Q: What is the target, and where does the binder sit?

A: It is a leucine rich repeat variant from Demequina. The binder, a nanobody, is modelled against a mostly helical surface. All structures and binding outcomes here are computed, not measured.

Q: Here is the target: MLNESRPGAPGPLDPSLSDNDLAQLARSDEAKVRAGAAAHPNTPLTLILKLARDEANSVRAGVARNPRRDIPEEVFRELASDKAPDVVFALIANDAVPDSVIARVMRGKHKDAIGPAKARLAKKGGGMTGLLGALRS

And the starting nanobody, numbered sequentially along its chain: QVQLQESGGGLVQPGGSLRLSCAASGSVGGIGIMGWYRQPPGKQREWVATIISPTRIIYADSVKGRFAISRDNAKNTVYLQMNDLKPEDTAVYYCNAYAEYELSWGQGTQVTVSS

The predicted pose of the binder on its target:
């Protein structure tokens, strides 16, 4: 489902943007603009991989929330250890991110993310039972 | 950018109830994860409850069965209904929200449970 956004706000960009448009946004001096490209479902994968290592937390969080199913899991695993809590929360919010990555968040250094990660994993009966199932899968 | 404001704290006797609210404002599109945390006197902040959707809610063991988190998406507000309050529930309660590529925290509201 496409998220509705207002002009100038960080969020999903126009879905009709071309690859060339997205590449220009990915090179912007403004982190908010690069974050939009990082989160865009049509941004070429090569640009997504570059943006995953961007200096700005918001851009890496954009990659972490990207809905594409073909982003290599190792990209998300690296982001699960990100120093920024924004990036880790973005992973938890993204249904495209595998449960194994969310389980890494639960074992990570961001104490505030453990509860939200549990909530994400709880669909299999809640609490510890859901957690154990996710870890064994 | 999202701004969060908690309200509803106060002084109650053991066994009482309070309802906390956390209103989100600013660039509120796409709020996905909201939660409540608390910081008891002299202790580190601890997680209380998280809501991702009406069917993805989880509580800390210490509050399960007594607290209920809910969200009104039209108002971009999360609530924490706190029942059967105990002295150990005394803390500053904080909400947070993940939205717009950012995690935001409120300033907190004091809950004191004392006879």
């Amino acid at each position: 489902m496409l998220n509705e956004s207002r002009p100038g706000a960080p969020g999903p960009l126009d879905p009709s943007l071309s690859d060339n448009d997205l590449a220009q946004l990915a090179r912007s001096d403004e982190a908010k603009v690069r974050a939009g490209a990082a989160a865009h479902p049509n941004t070429p994968l090569t640009l997504i991989l570059k943006l995953a290592r961007d200096e700005a937390n918001s851009v890496r969080a954009g990659v972490a929330r990207n809905p594409r199913r073909d982003i290599p899991e190792e990209v998300f695993r690296e982001l699960a250890s990100d120093k920024a809590p924004d990036v880790v929360f973005a992973l938890i919010a993204n249904d495209a991110v595998p449960d194994s990555v969310i389980a890494r968040v639960m074992r990570g250094k961001h104490k505030d993310a453990i509860g939200p990660a549990k909530a994400r994993l709880a669909k299999k009966g809640g609490g510890m039972t859901g957690l154990l199932g996710a870890l064994r899968s | 950018q999202v701004q969060l404001q908690e309200s509803g704290g106060g002084l109650v006797q053991p066994g009482g109830s309070l309802r906390l609210s956390c209103a989100a404002s600013g660039s509120v599109g796409g709020i996905g994860i909201m939660g409540w945390y608390r910081q008891p006197p002299g202790k580190q902040r601890e997680w209380v409850a998280t809501i991702i959707s009406p069917t993805r809610i989880i509580y800390a063991d210490s509050v399960k069965g007594r607290f209920a988190i809910s969200r009104d998406n039209a108002k971009n507000t999360v609530y924490l209904q706190m029942n059967d309050l105990k002295p150990e529930d005394t803390a500053v309660y904080y909400c947070n929200a993940y939205a717009e590529y950012e995690l935001s925290w409120g300033q907190g509201t004091q809950v004191t449970v004392s006879s």

Binder Y101 rests on target A39, G62 and R65, E102 grazes target D86, and L103 contacts target F89 and makes a backbone hydrogen bond to D86. How would Y101R, E102G and L103Q in CDR3 change the interaction?

A: They are predicted to weaken it greatly, leaving no reliable pose. Losing two hydrophobic side chains may be why. The start remains the baseline, our best design so far.

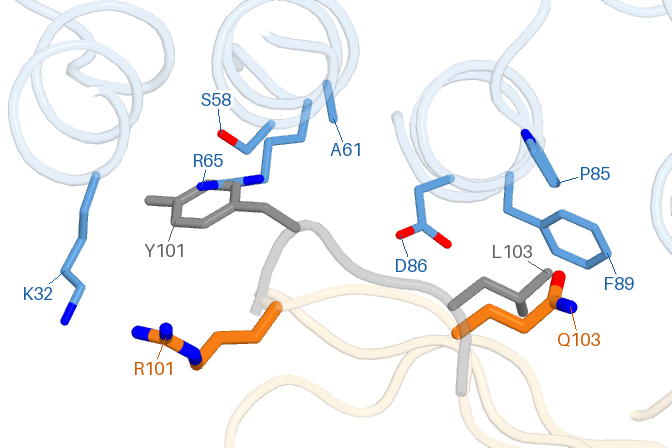
Y101R and L103Q near target R65, D86 and F89, with old side chains gray, new ones orange and target residues blue. Dashes in these pictures mark polar contacts in a single prediction; the text counts only contacts that most of the models share.

Q: Binder Y98 lies against target D86, F89, A90 and A93. Is a mutant combining Y98F with E102K and L103W, beside target D86, a poorer binder?

A: Yes, far poorer in the prediction, with no dependable placement. Tryptophan might crowd the site, but the mutations can't be separated.

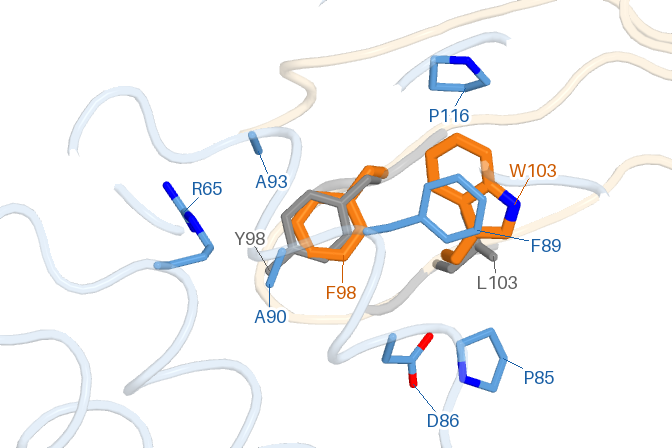
Y98F and L103W near target D86, F89 and A90.

Q: G32 in CDR1 has no steady target contact. What is your verdict on G32A?

A: Favourable; predicted binding goes up, making this the baseline. Alanine brushes target A93, and binder Y101 gains target A61. The methyl group may steady a loop that glycine leaves flexible.

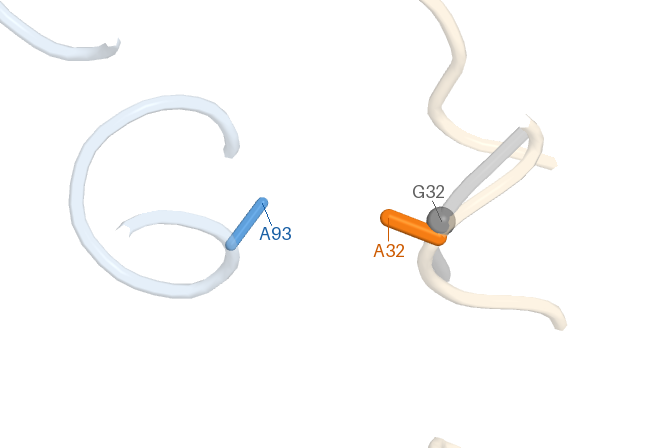
G32A beside target A93.

Q: Binder V28 makes no lasting contact, while Y101 covers target A35, A39, S58, A61 and G62. What is the impact of V28T with Y101F?

A: Positive, the model suggests, and both join the baseline. The pose shifts, F101 adds target G36 and R65, and binder T28 stays out of contact. This alanine- and glycine-rich patch may prefer a ring without a hydroxyl, though neither mutation is isolated.

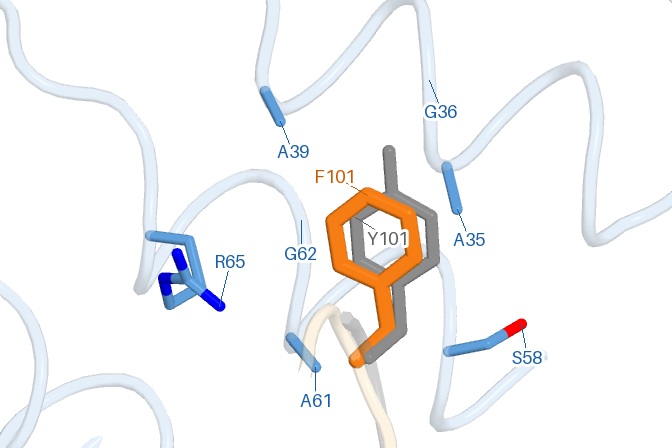
Y101F among target A35, G36, A39, G62 and R65.

Q: Binder R56 sits near the like-charged target R120, Y98 now hydrogen-bonds to target D86's backbone, and E100 grazes target R65. Do R56I, Y98L and E100G compromise recognition?

A: No, predicted recognition is about the same, so the baseline stays. In a shifted pose, I56 meets target A119 and K123, G100's backbone bonds to target R65, and L98 keeps only target F89. Gains and losses may cancel.

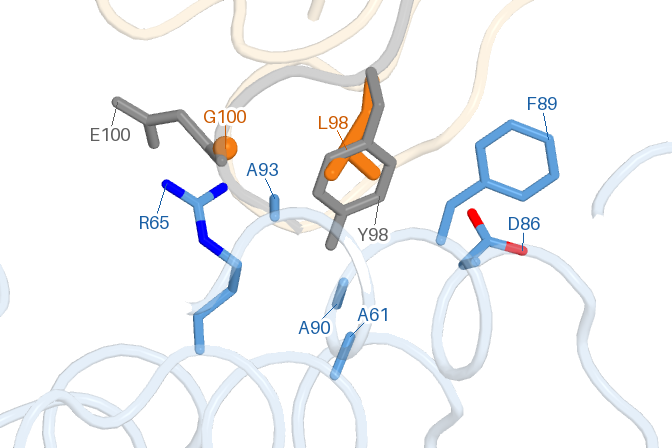
Y98L and E100G near target R65, D86 and F89.

Q: I58 in CDR2 leans on target K118 and A119. How would I58T change the interaction?

A: It likely wouldn't, by the prediction, and it isn't kept. Threonine holds both contacts and hydrogen-bonds to target A119's backbone, perhaps just offsetting its smaller nonpolar surface.

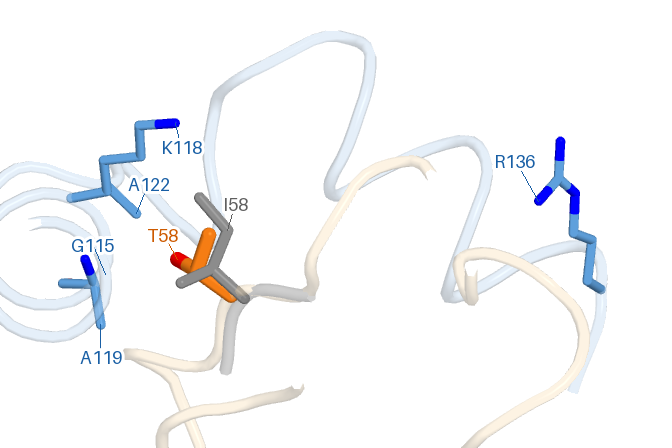
I58T beside target K118 and A119.

Q: Binder A32 brushes target A93, R56 neighbours target R120, and Y98 spans target D86 to A93. Is the A32P, R56N, Y98R mutant a poorer binder?

A: Yes, it is predicted to be much poorer, with no trustworthy pose. Proline could distort CDR1, or arginine could be costly to bury against a largely nonpolar surface.

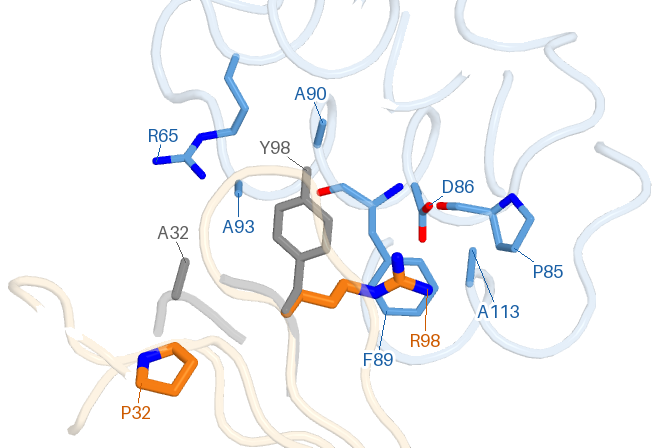
Y98R and A32P laid onto the baseline's pose, near target D86, F89 and A93.

Q: With binder R56 near target R120, and F101 covering the patch around target A39 and G62, what is the verdict on R56K plus F101H?

A: Unfavourable; computed binding goes down. The pose shifts, K56 only skims the target, H101 retains just target R65, with a hydrogen bond, and binder Y98 loses target D86. Histidine may be too polar for that patch.

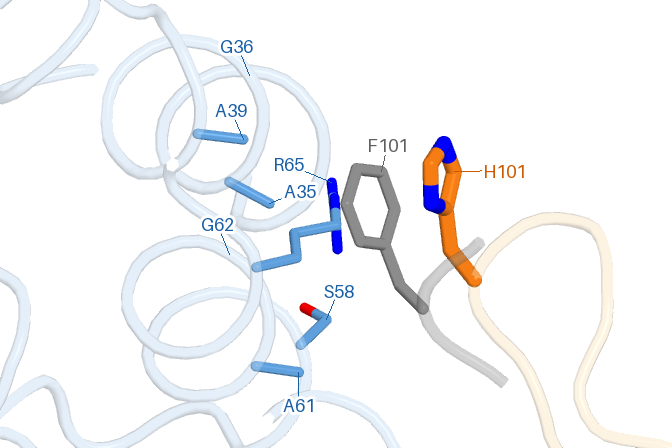
F101H near target A39, G62 and R65.

Q: Binder T50 touches target P116 and A119, and I52 touches target A119 and R120. How would you describe the impact of T50I with I52V?

A: Strongly negative in the model, and no convincing pose emerges. Though chemically modest, these mutations may redistribute bulk where CDR2 fits closely.

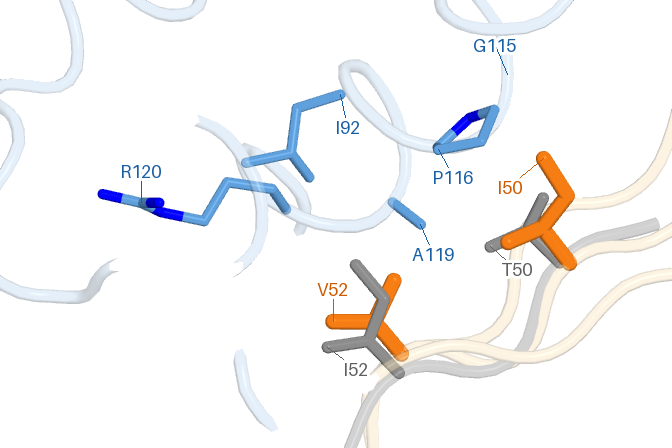
T50I and I52V laid onto the baseline's pose, near target P116, A119 and R120.

Q: Take those same residues by target A119, plus Y98 by target F89. Do T50P, I52W and Y98L compromise recognition?

A: Yes, predicted recognition suffers severely. The nanobody lands elsewhere, with P50 and W52 on target L49, and L98 on target T46, L47 and K50. Proline and a bulky tryptophan may disrupt the original binding face.

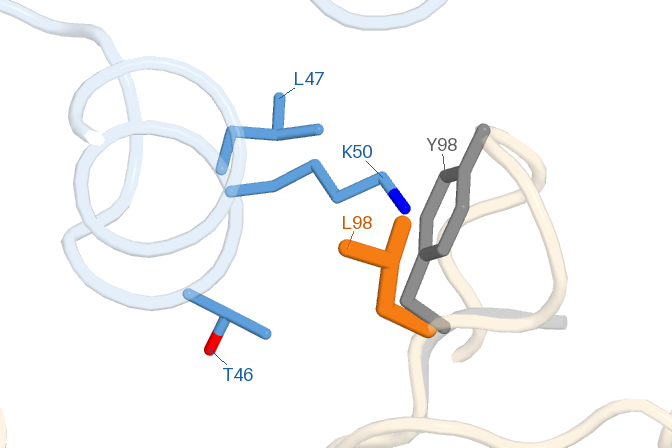
Y98L near target T46, L47 and K50, with the old binder laid onto the new pose.

Q: How would R56N alone, removing the positive charge near target R120, change the interaction?

A: Little change is predicted, and the baseline stands. In a shifted pose, asparagine lightly touches target A119, R120 and K123. Charge repulsion there seems not to be limiting.

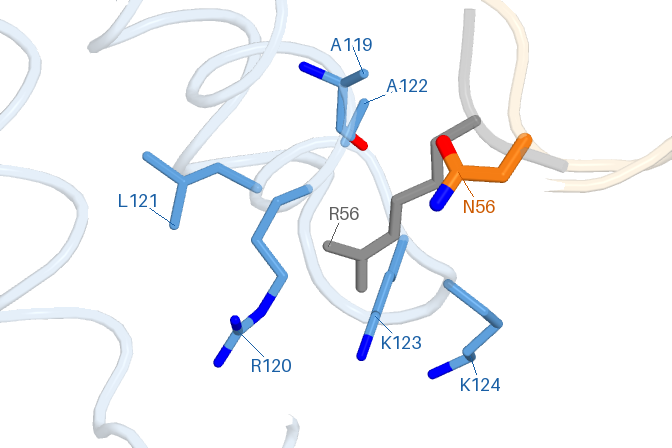
R56N near target A119, R120 and K123.

Q: Binder N96 grazes target F89, while Y98 and L103 both engage target D86 and F89. Is the N96K, Y98K, L103I mutant a poorer binder?

A: Yes, far poorer as computed, and its placement is uncertain. Burying two lysines near the target's F89 ring is a plausible cost.

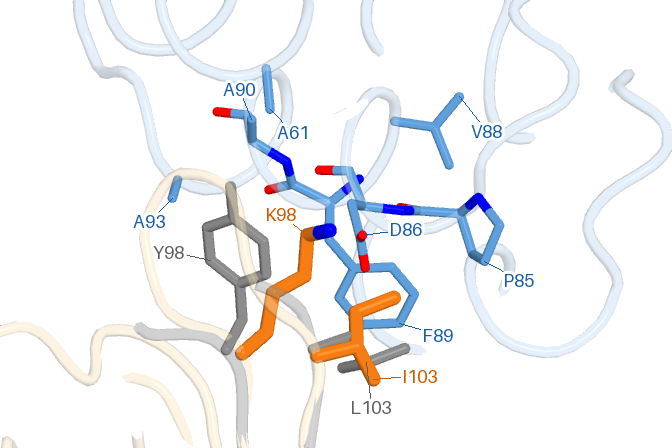
Y98K and L103I laid onto the baseline's pose, near target D86 and F89.

Q: Binder S53 has no stable contact, Y98 spans target D86 to A93, and E102 skims target D86. What verdict would you give S53G, Y98L and E102K?

A: Favourable; predicted binding rises, and all three enter the baseline. L98 contacts target D86 and A90, K102 skims D86, and G53 stays clear. As the pose shifts, binder A32, I33 and W47 gain target R65, F89 and P116 respectively, while binder T50 and I52 lose target A119. A smaller leucine may let the nanobody resettle, and lysine may suit the nearby acid, but no single mutation earns the credit.

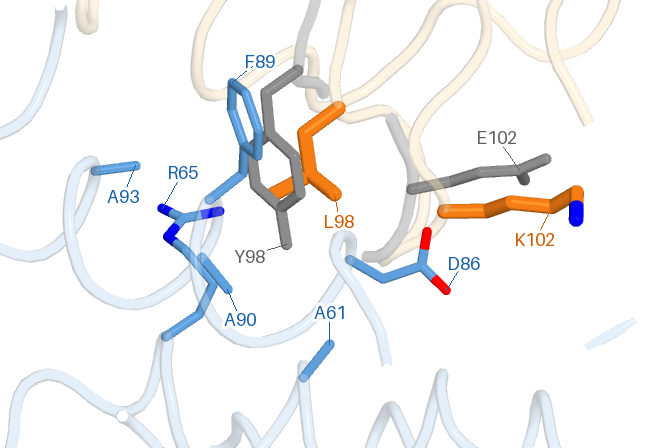
Y98L and E102K near target D86, F89 and A90.

Q: Binder I58 now rests on target A119, and L98 on target D86 and A90. What is the impact of I58T with L98K?

A: Sharply negative, the model says. Both positions keep their contacts and K98 adds target F89, but the pose shifts and the gains at binder A32, I33 and W47 vanish. Since I58T alone is neutral on the earlier baseline, burying lysine's charge is the likelier cause.

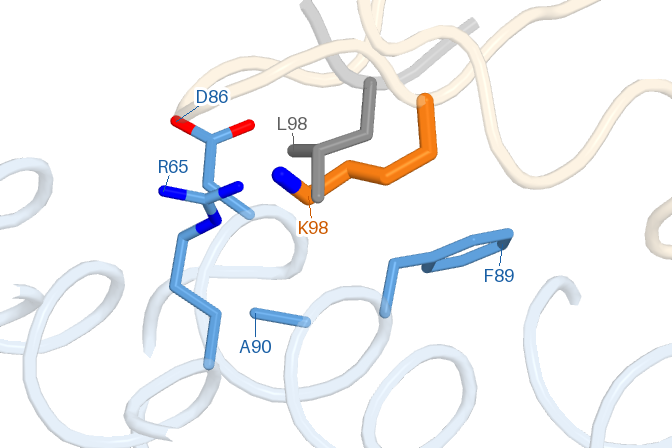
L98K near target D86, F89 and A90.

Q: Binder A32 meets target R65, I58 target A119, and L98 target D86 and A90. Do A32D, I58W and L98F compromise recognition?

A: Yes, predicted recognition declines. Yet D32 forms a salt bridge with target R65, and both new rings touch more residues. Binder L103 loses packing on target P85 and D86, and W47 loses target A119, so the added bulk may displace useful contacts.

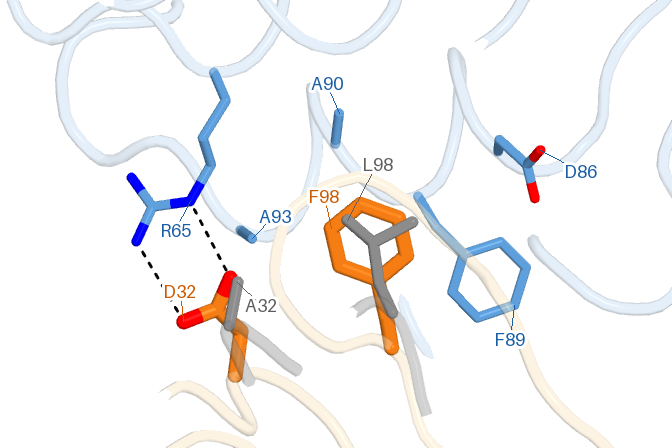
L98F and A32D near target R65, F89 and A93.

Q: Binder I58 and L98 have those same partners, and F101 covers the patch around target A39. How would I58Y, L98I and F101L change the interaction?

A: They are expected to weaken it. In a shifted pose, Y58 adds target R120 and K123, I98 trades target A90 for F89, and L101 loses target A39. Binder I33 also leaves target F89 and I92. Lost nonpolar packing may outweigh new hydrogen bonds from CDR2.

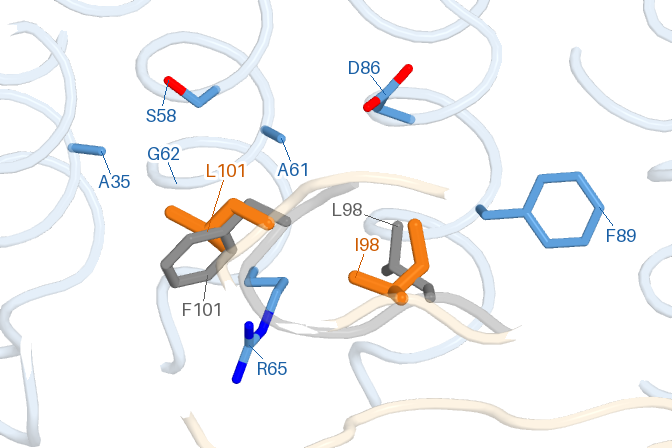
F101L and L98I near target A35, R65, D86 and F89.

Q: Binder N96 only grazes target F89. Is the N96S mutant a poorer binder than the baseline?

A: Yes, poorer in the prediction. Serine makes no steady contact, and binder A32, W47 and L98 lose target R65, A119 and D86 respectively, although CDR2 regains some packing. Asparagine's own slight contact hardly explains this; it may support CDR3's shape.

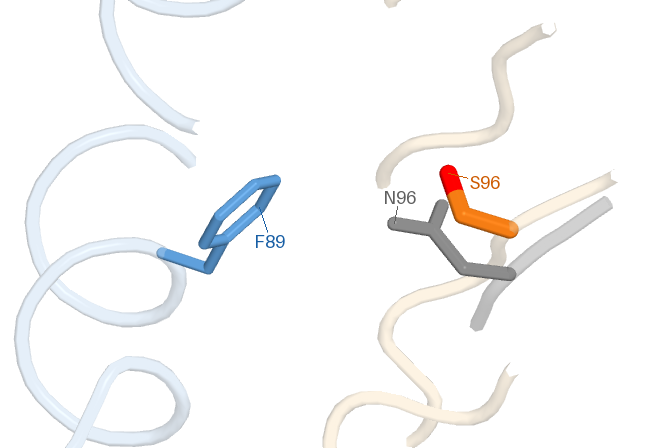
N96S near target F89.

Q: Which design comes out best overall?

A: The one carrying V28T, G32A, S53G, Y98L, Y101F and E102K. It is predicted to bind far better than the start, with a confidently modelled interface.

Its sequence is: QVQLQESGGGLVQPGGSLRLSCAASGSTGGIAIMGWYRQPPGKQREWVATIIGPTRIIYADSVKGRFAISRDNAKNTVYLQMNDLKPEDTAVYYCNALAEFKLSWGQGTQVTVSS

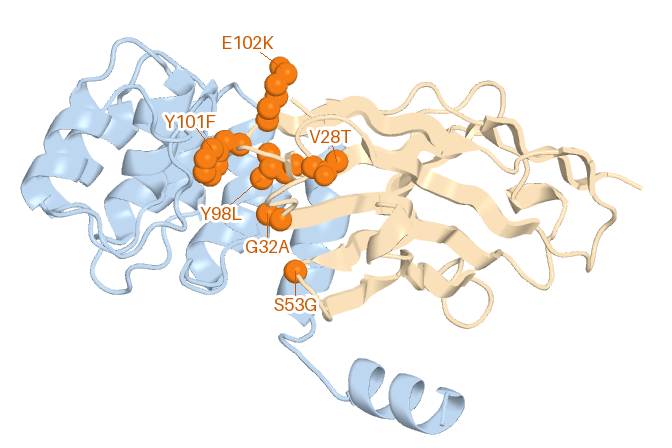
The final complex, with the target pale blue, the binder pale orange and side chains that differ from the start as orange spheres.

Q: What does this target want from a binder?

A: The predictions favour nonpolar packing along its helices. In CDR3, that means phenylalanine at 101 over the target's alanine- and glycine-rich patch, leucine at 98 by target D86 and A90, and L103 on target P85 and F89, with its backbone bonded to D86. They also favour alanine over glycine at binder position 32, asparagine over serine at 96, and I33 resting on target F89, I92 and A93.

The framework, untested by mutation, supplies Y37, R45 and W105 around target D112, including a salt bridge from R45, and W47 on target G115, P116 and A119. Binder positions 56 and 58 tolerate asparagine and threonine respectively.

The predictions argue against positive charge at binder position 98 and, less cleanly because the mutations come in groups, against replacing F101 with histidine or leucine, altering L103, or changing T50 and I52 together. An extra hydrogen bond or salt bridge is no guarantee of better predicted binding.